Student: The target is a histidine kinase from Alphaproteobacteria, possibly just one domain of it. Its largely helical site mixes methionines, isoleucines and phenylalanines with charged side chains. How does a binder cover the greasy parts without burying a charge that has no partner?

Target sequence: MIIMDILNANQSDPVLATGDTRIERLLSIMMSEGIGSVVIKDMENPAYGIVTERSVISAMAKFGPGIFTQTARSLMTSPAPTCRPDDSIRQAMQSMTQLRTRHLLVTSGTDLHGLVSIGDLVKFRIRDTELENSVLRDIAGARMLSSGSHI

Starting minibinder, 73 residues: DESFFEYAFDEASKSSDPNDPRSLLAPIAPIIAREKGFDDEELKRVSYEEQARIFKELTGRDLKEFIEELAAQ

This is the structural model for those sequences.
């Protein structure tokens, strides 16, 4: 199973905002869309940024109430951590560990395909393990039948 | 005053007035809840005193002081 399979199953585009977007607007977007992260794109910067719920908590610690005079650009991680659409779940999980992130932007060249969270990877890893176990049971059953036939 | 704190946090989560600085607090409760693994129903059962302890754990800041400073803006 590859990352593109997750994006297709989720069938949602990432929500985008500019670096000048005020934090109260970002929080409103996260709340109304029911999402934990927003992709940040500035016109002059080829790299995407990301603001997550953890970004907001860290900014509250750093700025206190002054967070509400900040913009997405000041809170974001930039460049946002990325993976490719043809990466495996295992490769993406390894990237999250190495980059110490819970979210990856899915990109190929300049194209943004979407975003995956650690929750997405865990969910689909469980499905993949269940499918693998089902196949292993079927093979074991077929081998038992084949073993019986060699008699 | 803890009663003011409980009132202000509850009203902030309900306010839609964009000119009320306390309306900026409405999205904070679900962010805190998700980071601690609470859903919205579980958060309703957590006392405001417990929410303040969680806020301080996550941010290092006193929630009552945070609200007071924000309201003074």
């Amino acid at each position: 199973m590859i990352i593109m399979d997750i994006l297709n199953a989720n069938q949602s585009d990432p929500v985008l905002a500019t670096g000048d977007t005020r934090i109260e607007r970002l929080l409103s977007i996260m709340m109304s869309e029911g999402i934990g992260s927003v992709v940040i794109k500035d016109m002059e910067n080829p790299a995407y940024g990301i603001v997550t719920e953890r970004s907001v908590i860290s900014a509250m610690a750093k700025f206190g109430p002054g967070i509400f005079t900040q913009t997405a650009r000041s809170l974001m991680t930039s460049p946002a951590p990325t993976c490719r659409p043809d990466d495996s779940i295992r490769q993406a999980m390894q990237s999250m560990t190495q980059l110490r992130t819970r979210h990856l932007l899915v990109t190929s060249g300049t194209d943004l395909h979407g975003l995956v969270s650690i929750g997405d990877l865990v969910k689909f890893r469980i499905r993949d393990t269940e499918l693998e176990n089902s196949v292993l049971r079927d093979i074991a059953g077929a081998r038992m039948l084949s073993s019986g036939s060699h008699i | 005053d803890e009663s003011f704190f409980e009132y202000a946090f509850d009203e902030a989560s309900k306010s839609s007035d964009p000119n009320d600085p306390r309306s900026l607090l409405a999205p904070i409760a679900p962010i805190i809840a998700r980071e601690k693994g609470f859903d919205d129903e579980e958060l309703k059962r957590v006392s405001y005193e417990e929410q303040a302890r969680i806020f301080k754990e996550l941010t290092g800041r006193d929630l009552k002081e945070f609200i007071e400073e924000l309201a003074a803006q």

Tutor: At the start, binder helix 2 lays L24, P27, I28 and I31 against a strip that includes target F68, L27, M31, M60 and I57. Binder R34 and E35 form salt bridges with target E53 and R102. Binder helices 4 and 5 cover the stretch from target I57 to F68, and R61, in the loop between them, hydrogen bonds to the target backbone. Every structure and outcome here is computed, and none comes from an assay.

Student: For the first trial, is L24F+E35D+L58K+F66Y predicted to bind better than the starting design, worse, or the same?

Tutor: Far worse. Binder L24 originally touches target E24 and F68, E35 pairs with target R102, L58 meets target I57, and F66 covers target G64, P65 and F68. The variant cannot be placed reliably, so its contacts are unknown. A shorter acid may fall short of the arginine, and lysine is a poor partner for isoleucine, but no substitution is isolated.

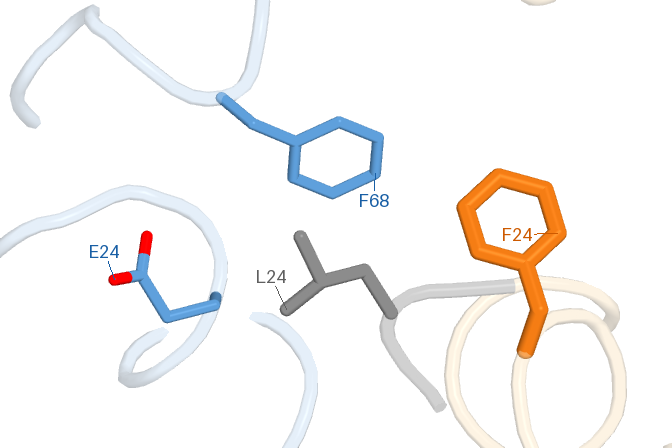
L24F near target E24 and F68, laid onto the earlier pose, with the old side chain gray, the new one orange and target residues blue. In every panel, a dashed line is a polar contact in that particular model; the text follows the consensus of the predictions, so the two can differ.

Student: Is I31Q+T59S+R61E+F66I expected to be a poorer binder than the best design so far, still the starting one?

Tutor: Yes, much poorer, and its position on the target is uncertain. Binder I31 sits against target E53 and I57, and T59 against target M60 and A61; both become more polar. Glutamate cannot donate the hydrogen bonds that binder R61 gives to the backbone of target M60, A61 and K62, and F66I removes the ring over target P65. Any of these could contribute.

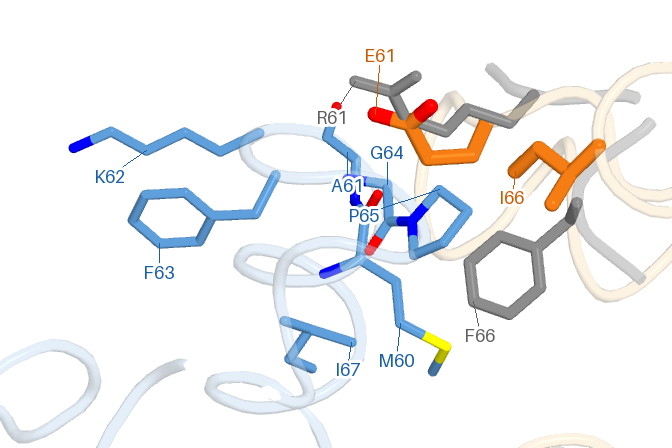
R61E and F66I, laid onto the earlier pose, near the target stretch from M60 to P65.

Student: Tell me whether E69Q alone gains or loses predicted affinity.

Tutor: It loses a great deal, leaving no dependable placement. Binder E69, in helix 5, rests against target P65. Glutamine is about the same size but neutral, which suggests that the charge matters. With no salt bridge seen there, the contacts do not say why.

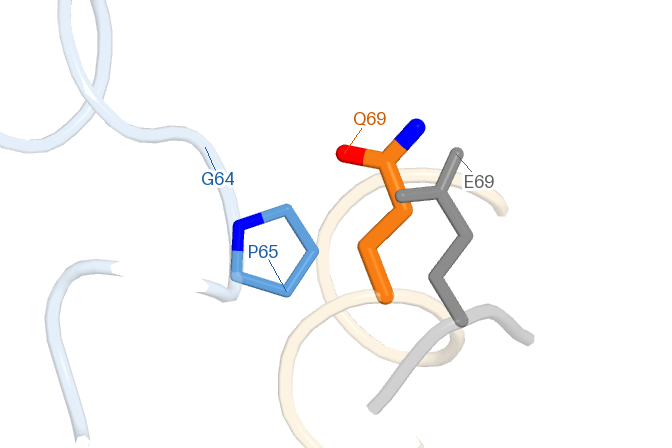
E69Q, laid onto the earlier pose, beside target G64 and P65.

Student: Is modelled binding lower or higher after A26P?

Tutor: Lower. Binder A26, in helix 2, only grazes target M31, and the proline variant has no trustworthy bound structure. Proline lacks a backbone NH and restricts the chain, so it may distort the helix just before binder P27 and I28.

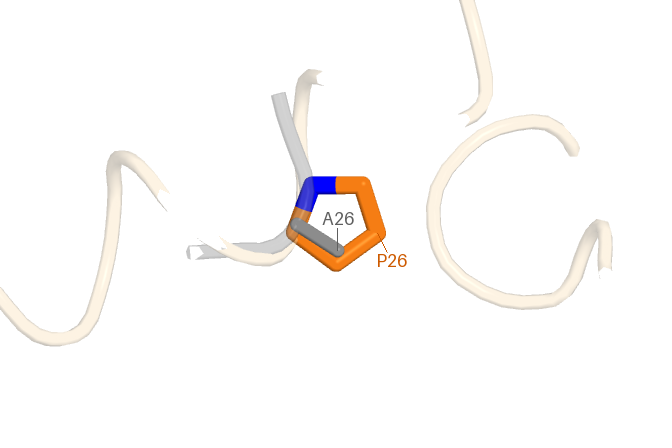
A26P, with no target residue close enough to draw.

Student: Is D20S a gain-of-affinity substitution in the predictions?

Tutor: Yes, predicted affinity improves, and this becomes the best design so far. Binder position 20 lies in a loop and has no lasting target contact with either side chain. Elsewhere, binder L24, T59 and F66 lose their respective contacts with target E24, A61 and F68. Removing a negative charge may help indirectly, but the contacts do not explain the gain.

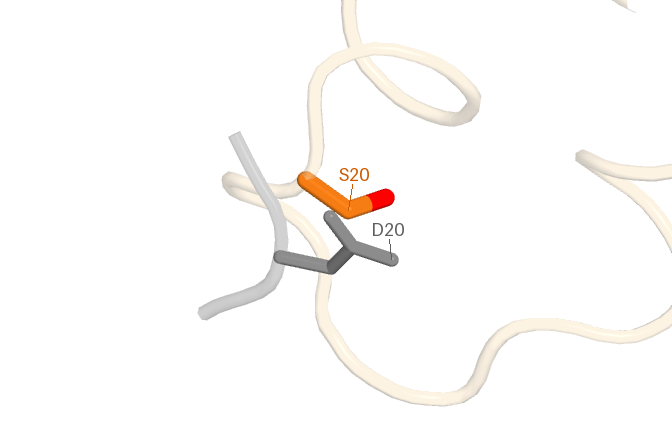
D20S, with no target residue within drawing range.

Student: With D20S kept, is L24I computed to be better, worse, or the same?

Tutor: Far worse. Both side chains touch target F68 from binder helix 2, and binder T59 and F66 even regain the contacts just lost. So the contact pattern gives no reason. Isoleucine branches closer to the backbone than leucine, and that shape may suit this position less well.

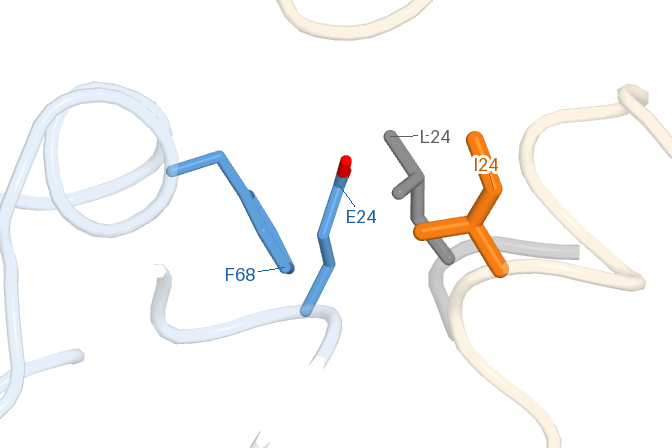
L24I beside target E24 and F68.

Student: Is N19D predicted to be a poorer binder than the best design so far?

Tutor: Yes, much poorer. Neither side chain at this binder loop position holds a steady target contact, while binder T59 and R61 gain contact with target A61. The added negative charge may be unwelcome in this version of the design, but that is conjecture.

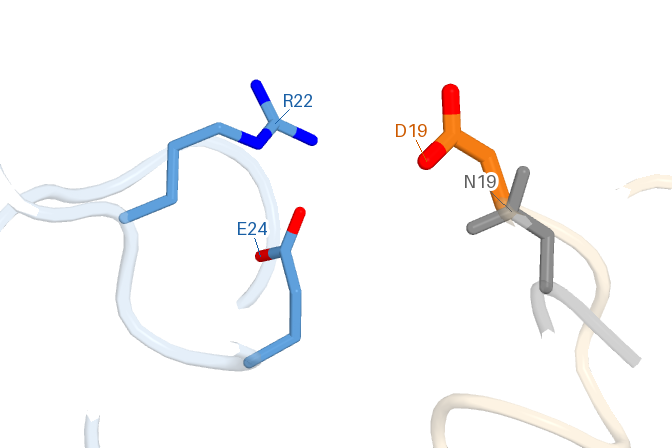
N19D near target R22 and E24.

Student: Does D1S gain or lose computed affinity?

Tutor: It gains, so D1S joins D20S in the best design so far. The binder's first residue stays off the target before and after. Again an aspartate becomes serine, and again no new contact accounts for the improvement.

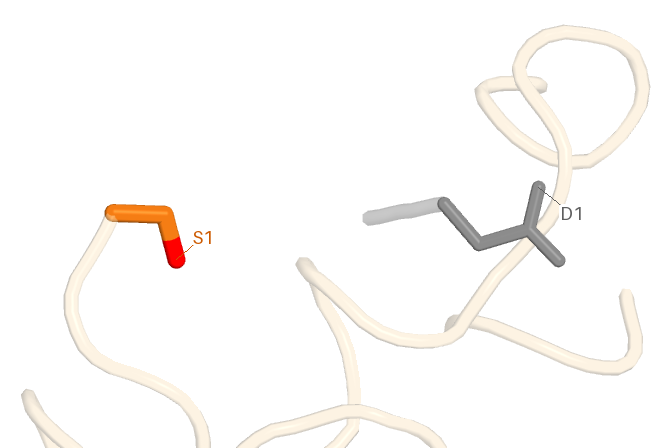
D1S, with the old binder laid onto the new pose and no target residue close enough to draw.

Student: With both serines in place, is predicted binding lower or higher after N19D?

Tutor: Much lower. Binder N19 still has no regular partner on the target, and with aspartate the complex cannot be modelled with confidence. Removing the acid at binder position 1 has not made this substitution tolerable, and the cause remains unclear.

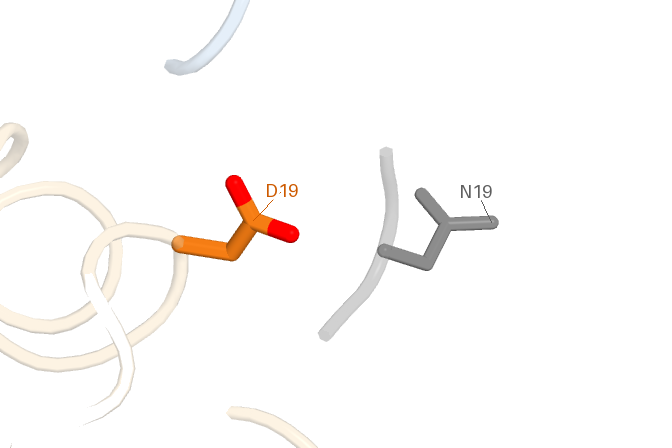
N19D, laid onto the earlier pose, with no target residue in drawing range.

Student: Is L24F+E35K+F66W+E69D expected to be a gain of affinity?

Tutor: No, it sharply reduces predicted affinity, with no reliable docking. In the best design so far, binder E35 bridges target R54 and R102, so lysine would bring a positive charge toward two arginines. The set also enlarges binder L24 beside target F68, enlarges F66 over target M60, G64 and P65, and shortens E69 beside target P65. Repulsion is plausible, but cannot be separated from the rest.

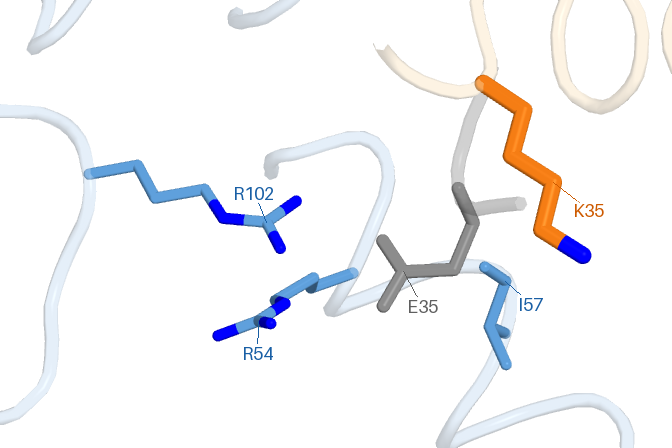
E35K, laid onto the earlier pose, near target R54, I57 and R102.

Student: Is E2P modelled as better, worse, or the same?

Tutor: About the same, so it is not kept. Binder position 2 makes no sustained target contact as either residue. Proline is probably easier to accommodate in this terminal loop than within helix 2. Notice also that removing an acid does not always help.

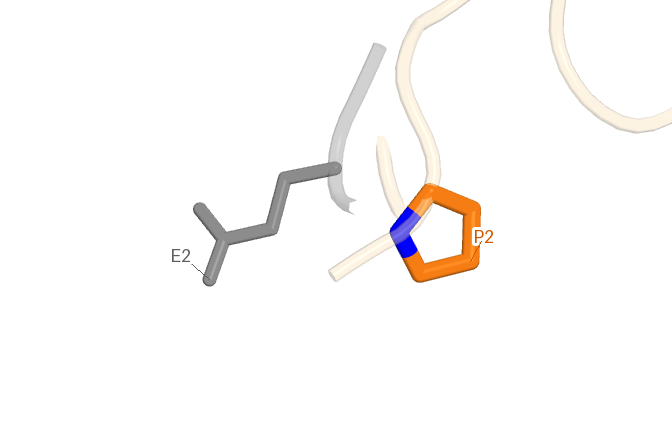
E2P, with no target residue close enough to draw.

Student: Is I28M+R34H+E35Q+R61I a poorer binder in the predictions?

Tutor: Yes, far poorer, and where it would sit is unresolved. Binder I28 nestles against target L27, M60 and F68. Binder R34 pairs with target E53, and E35 with target R54 and R102; histidine is short and mostly neutral, and glutamine has no charge. Isoleucine cannot replace the side-chain hydrogen bonds of binder R61. Much polar pairing is probably lost, though each substitution's share is unknown.

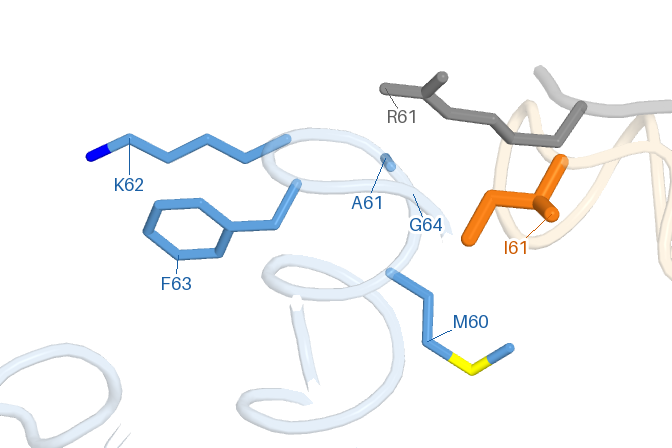
R61I, laid onto the earlier pose, beside the target stretch from M60 to G64.

Student: Tell me whether E11Q gains or loses expected affinity.

Tutor: Neither; it is essentially unchanged, and E11 stays. This position in binder helix 1 does not engage the target as acid or amide, which may be why its charge matters so little.

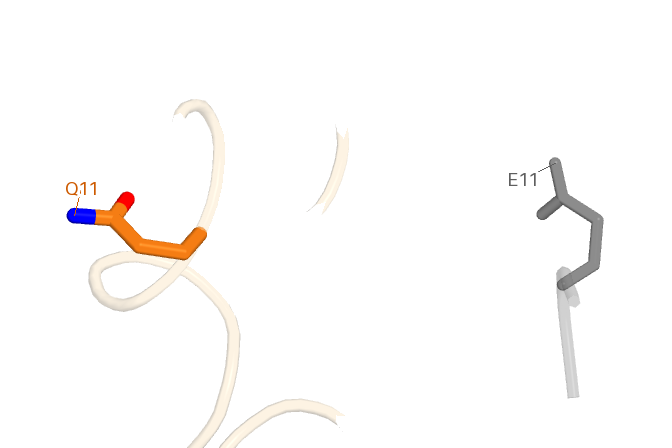
E11Q, with the old binder laid onto the new pose and no target residue in drawing range.

Student: Is computed binding lower or higher after E69V?

Tutor: Much lower. Valine still touches target P65, and binder R34 and L58 gain packing with target E53 and I57, but binder R61 loses its hydrogen bond to the backbone of target M60. Since glutamine also fares badly, merely touching the proline seems insufficient. The glutamate's charge might help position binder R61, though that is an inference.

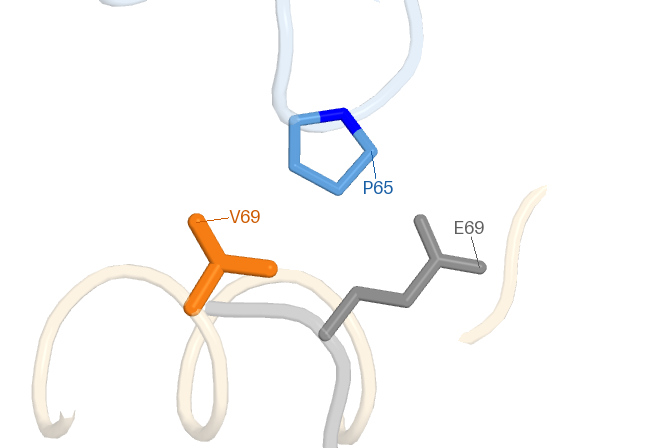
E69V beside target P65.

Student: Is I31L a predicted gain-of-affinity substitution?

Tutor: No, it reduces predicted affinity greatly. Binder I31, in helix 2, fits against target E53, V56 and I57, while the leucine variant has no credible placement. These side chains are isomers, so the spot probably selects for shape as well as greasiness.

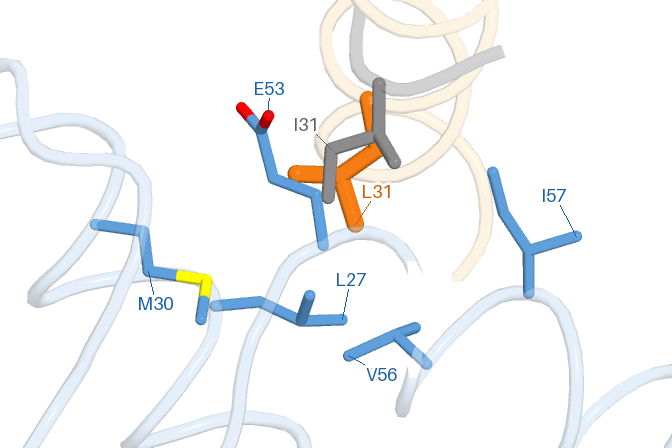
I31L among target L27, M30, E53, V56 and I57.

Student: Is F5Y+L24M+P30V+Q51F predicted to be better, worse, or the same?

Tutor: Better, and all four are carried into the best design so far. Binder M24 keeps the leucine's contact with target F68 and also reaches target E24 and L27. Binder V30 meets target M31, which the proline did not steadily touch. Binder positions 5 and 51, in helices 1 and 4, stay off the target.

Elsewhere, binder N19 gains a hydrogen bond to target S28, Q73 gains one to the backbone of target P65, and I31 reaches target M31. Binder I28 loses target L27, and binder L70 loses target P65. Flexible methionine and a helix relieved of a proline may cover the greasy strip better, but the credit belongs to the whole set.

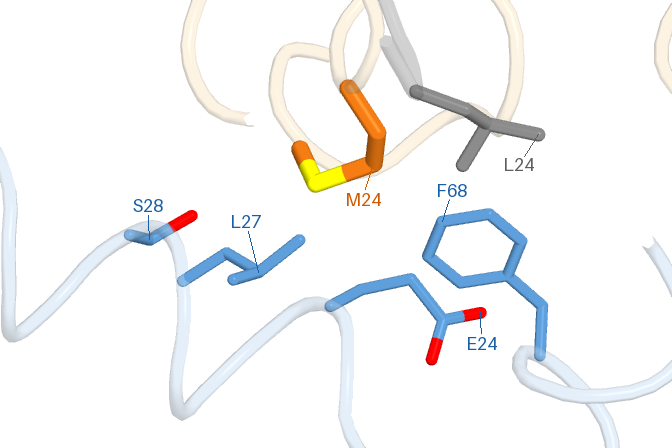
L24M near target E24, L27, S28 and F68.

Student: On this background, is N19D expected to be a poorer binder?

Tutor: No, a roughly equivalent one, and it is not kept. The hydrogen bond from binder N19 to target S28 gives way to a faint brush with target E24 and S28, so that bond appears dispensable. This substitution was very costly in earlier predictions; perhaps the revised interface depends less on the loop.

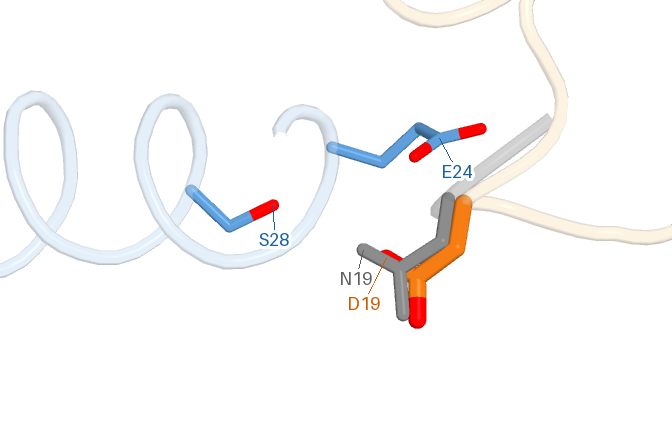
N19D near target E24 and S28.

Student: Does V46I gain or lose modelled affinity?

Tutor: Neither to any clear degree, so V46 stays. This binder loop position has no consistent target contact either way. Binder L70 regains target P65 while binder I31 loses target M31, with no evident net effect.

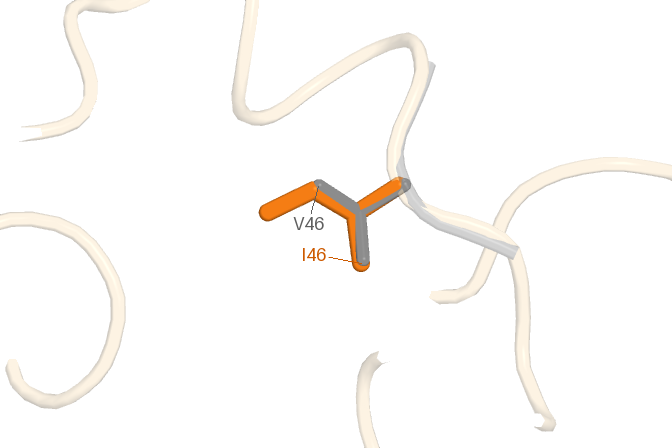
V46I, with no target residue close enough to draw.

Student: Which design is best overall?

Tutor: The one carrying D1S+F5Y+D20S+L24M+P30V+Q51F. It is predicted to bind far better than the start, with a confidently modelled interface.

Final sequence: SESFYEYAFDEASKSSDPNSPRSMLAPIAVIIAREKGFDDEELKRVSYEEFARIFKELTGRDLKEFIEELAAQ

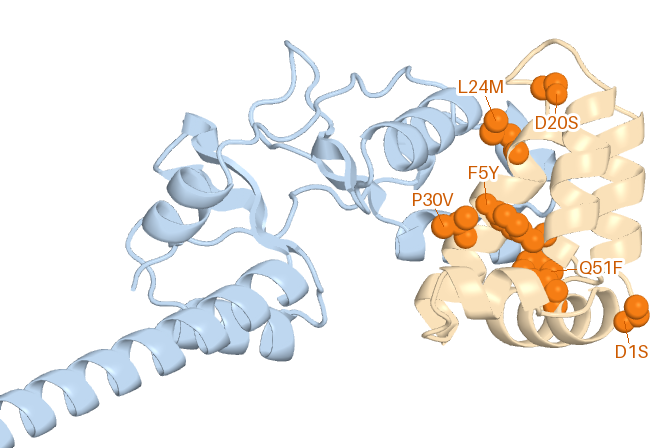
The whole final complex, with the target pale blue, the binder pale orange and side chains that differ from the start as orange spheres.

Student: So what does this target want from a binder?

Tutor: The predictions favor a closely fitted nonpolar face. Binder M24, P27, I28, V30, I31 and I32 cover target L27, M31, V56, I57, M60 and F68, while binder F55, T59, F66 and L70 extend the cover over target M60, A61, P65 and F68. Around that face they favor binder R34 opposite target E53, E35 opposite target R54 and R102, and R61 donating hydrogen bonds to the target backbone, although those three were only changed alongside other residues.

Single substitutions give firmer guidance. The predictions favor isoleucine at binder position 31, glutamate at 69, and serine over aspartate at 1 and 20. They argue against isoleucine at 24, proline at 26, leucine at 31 and glutamine or valine at 69, and for caution with aspartate at 19, whose cost depends on the rest of the design.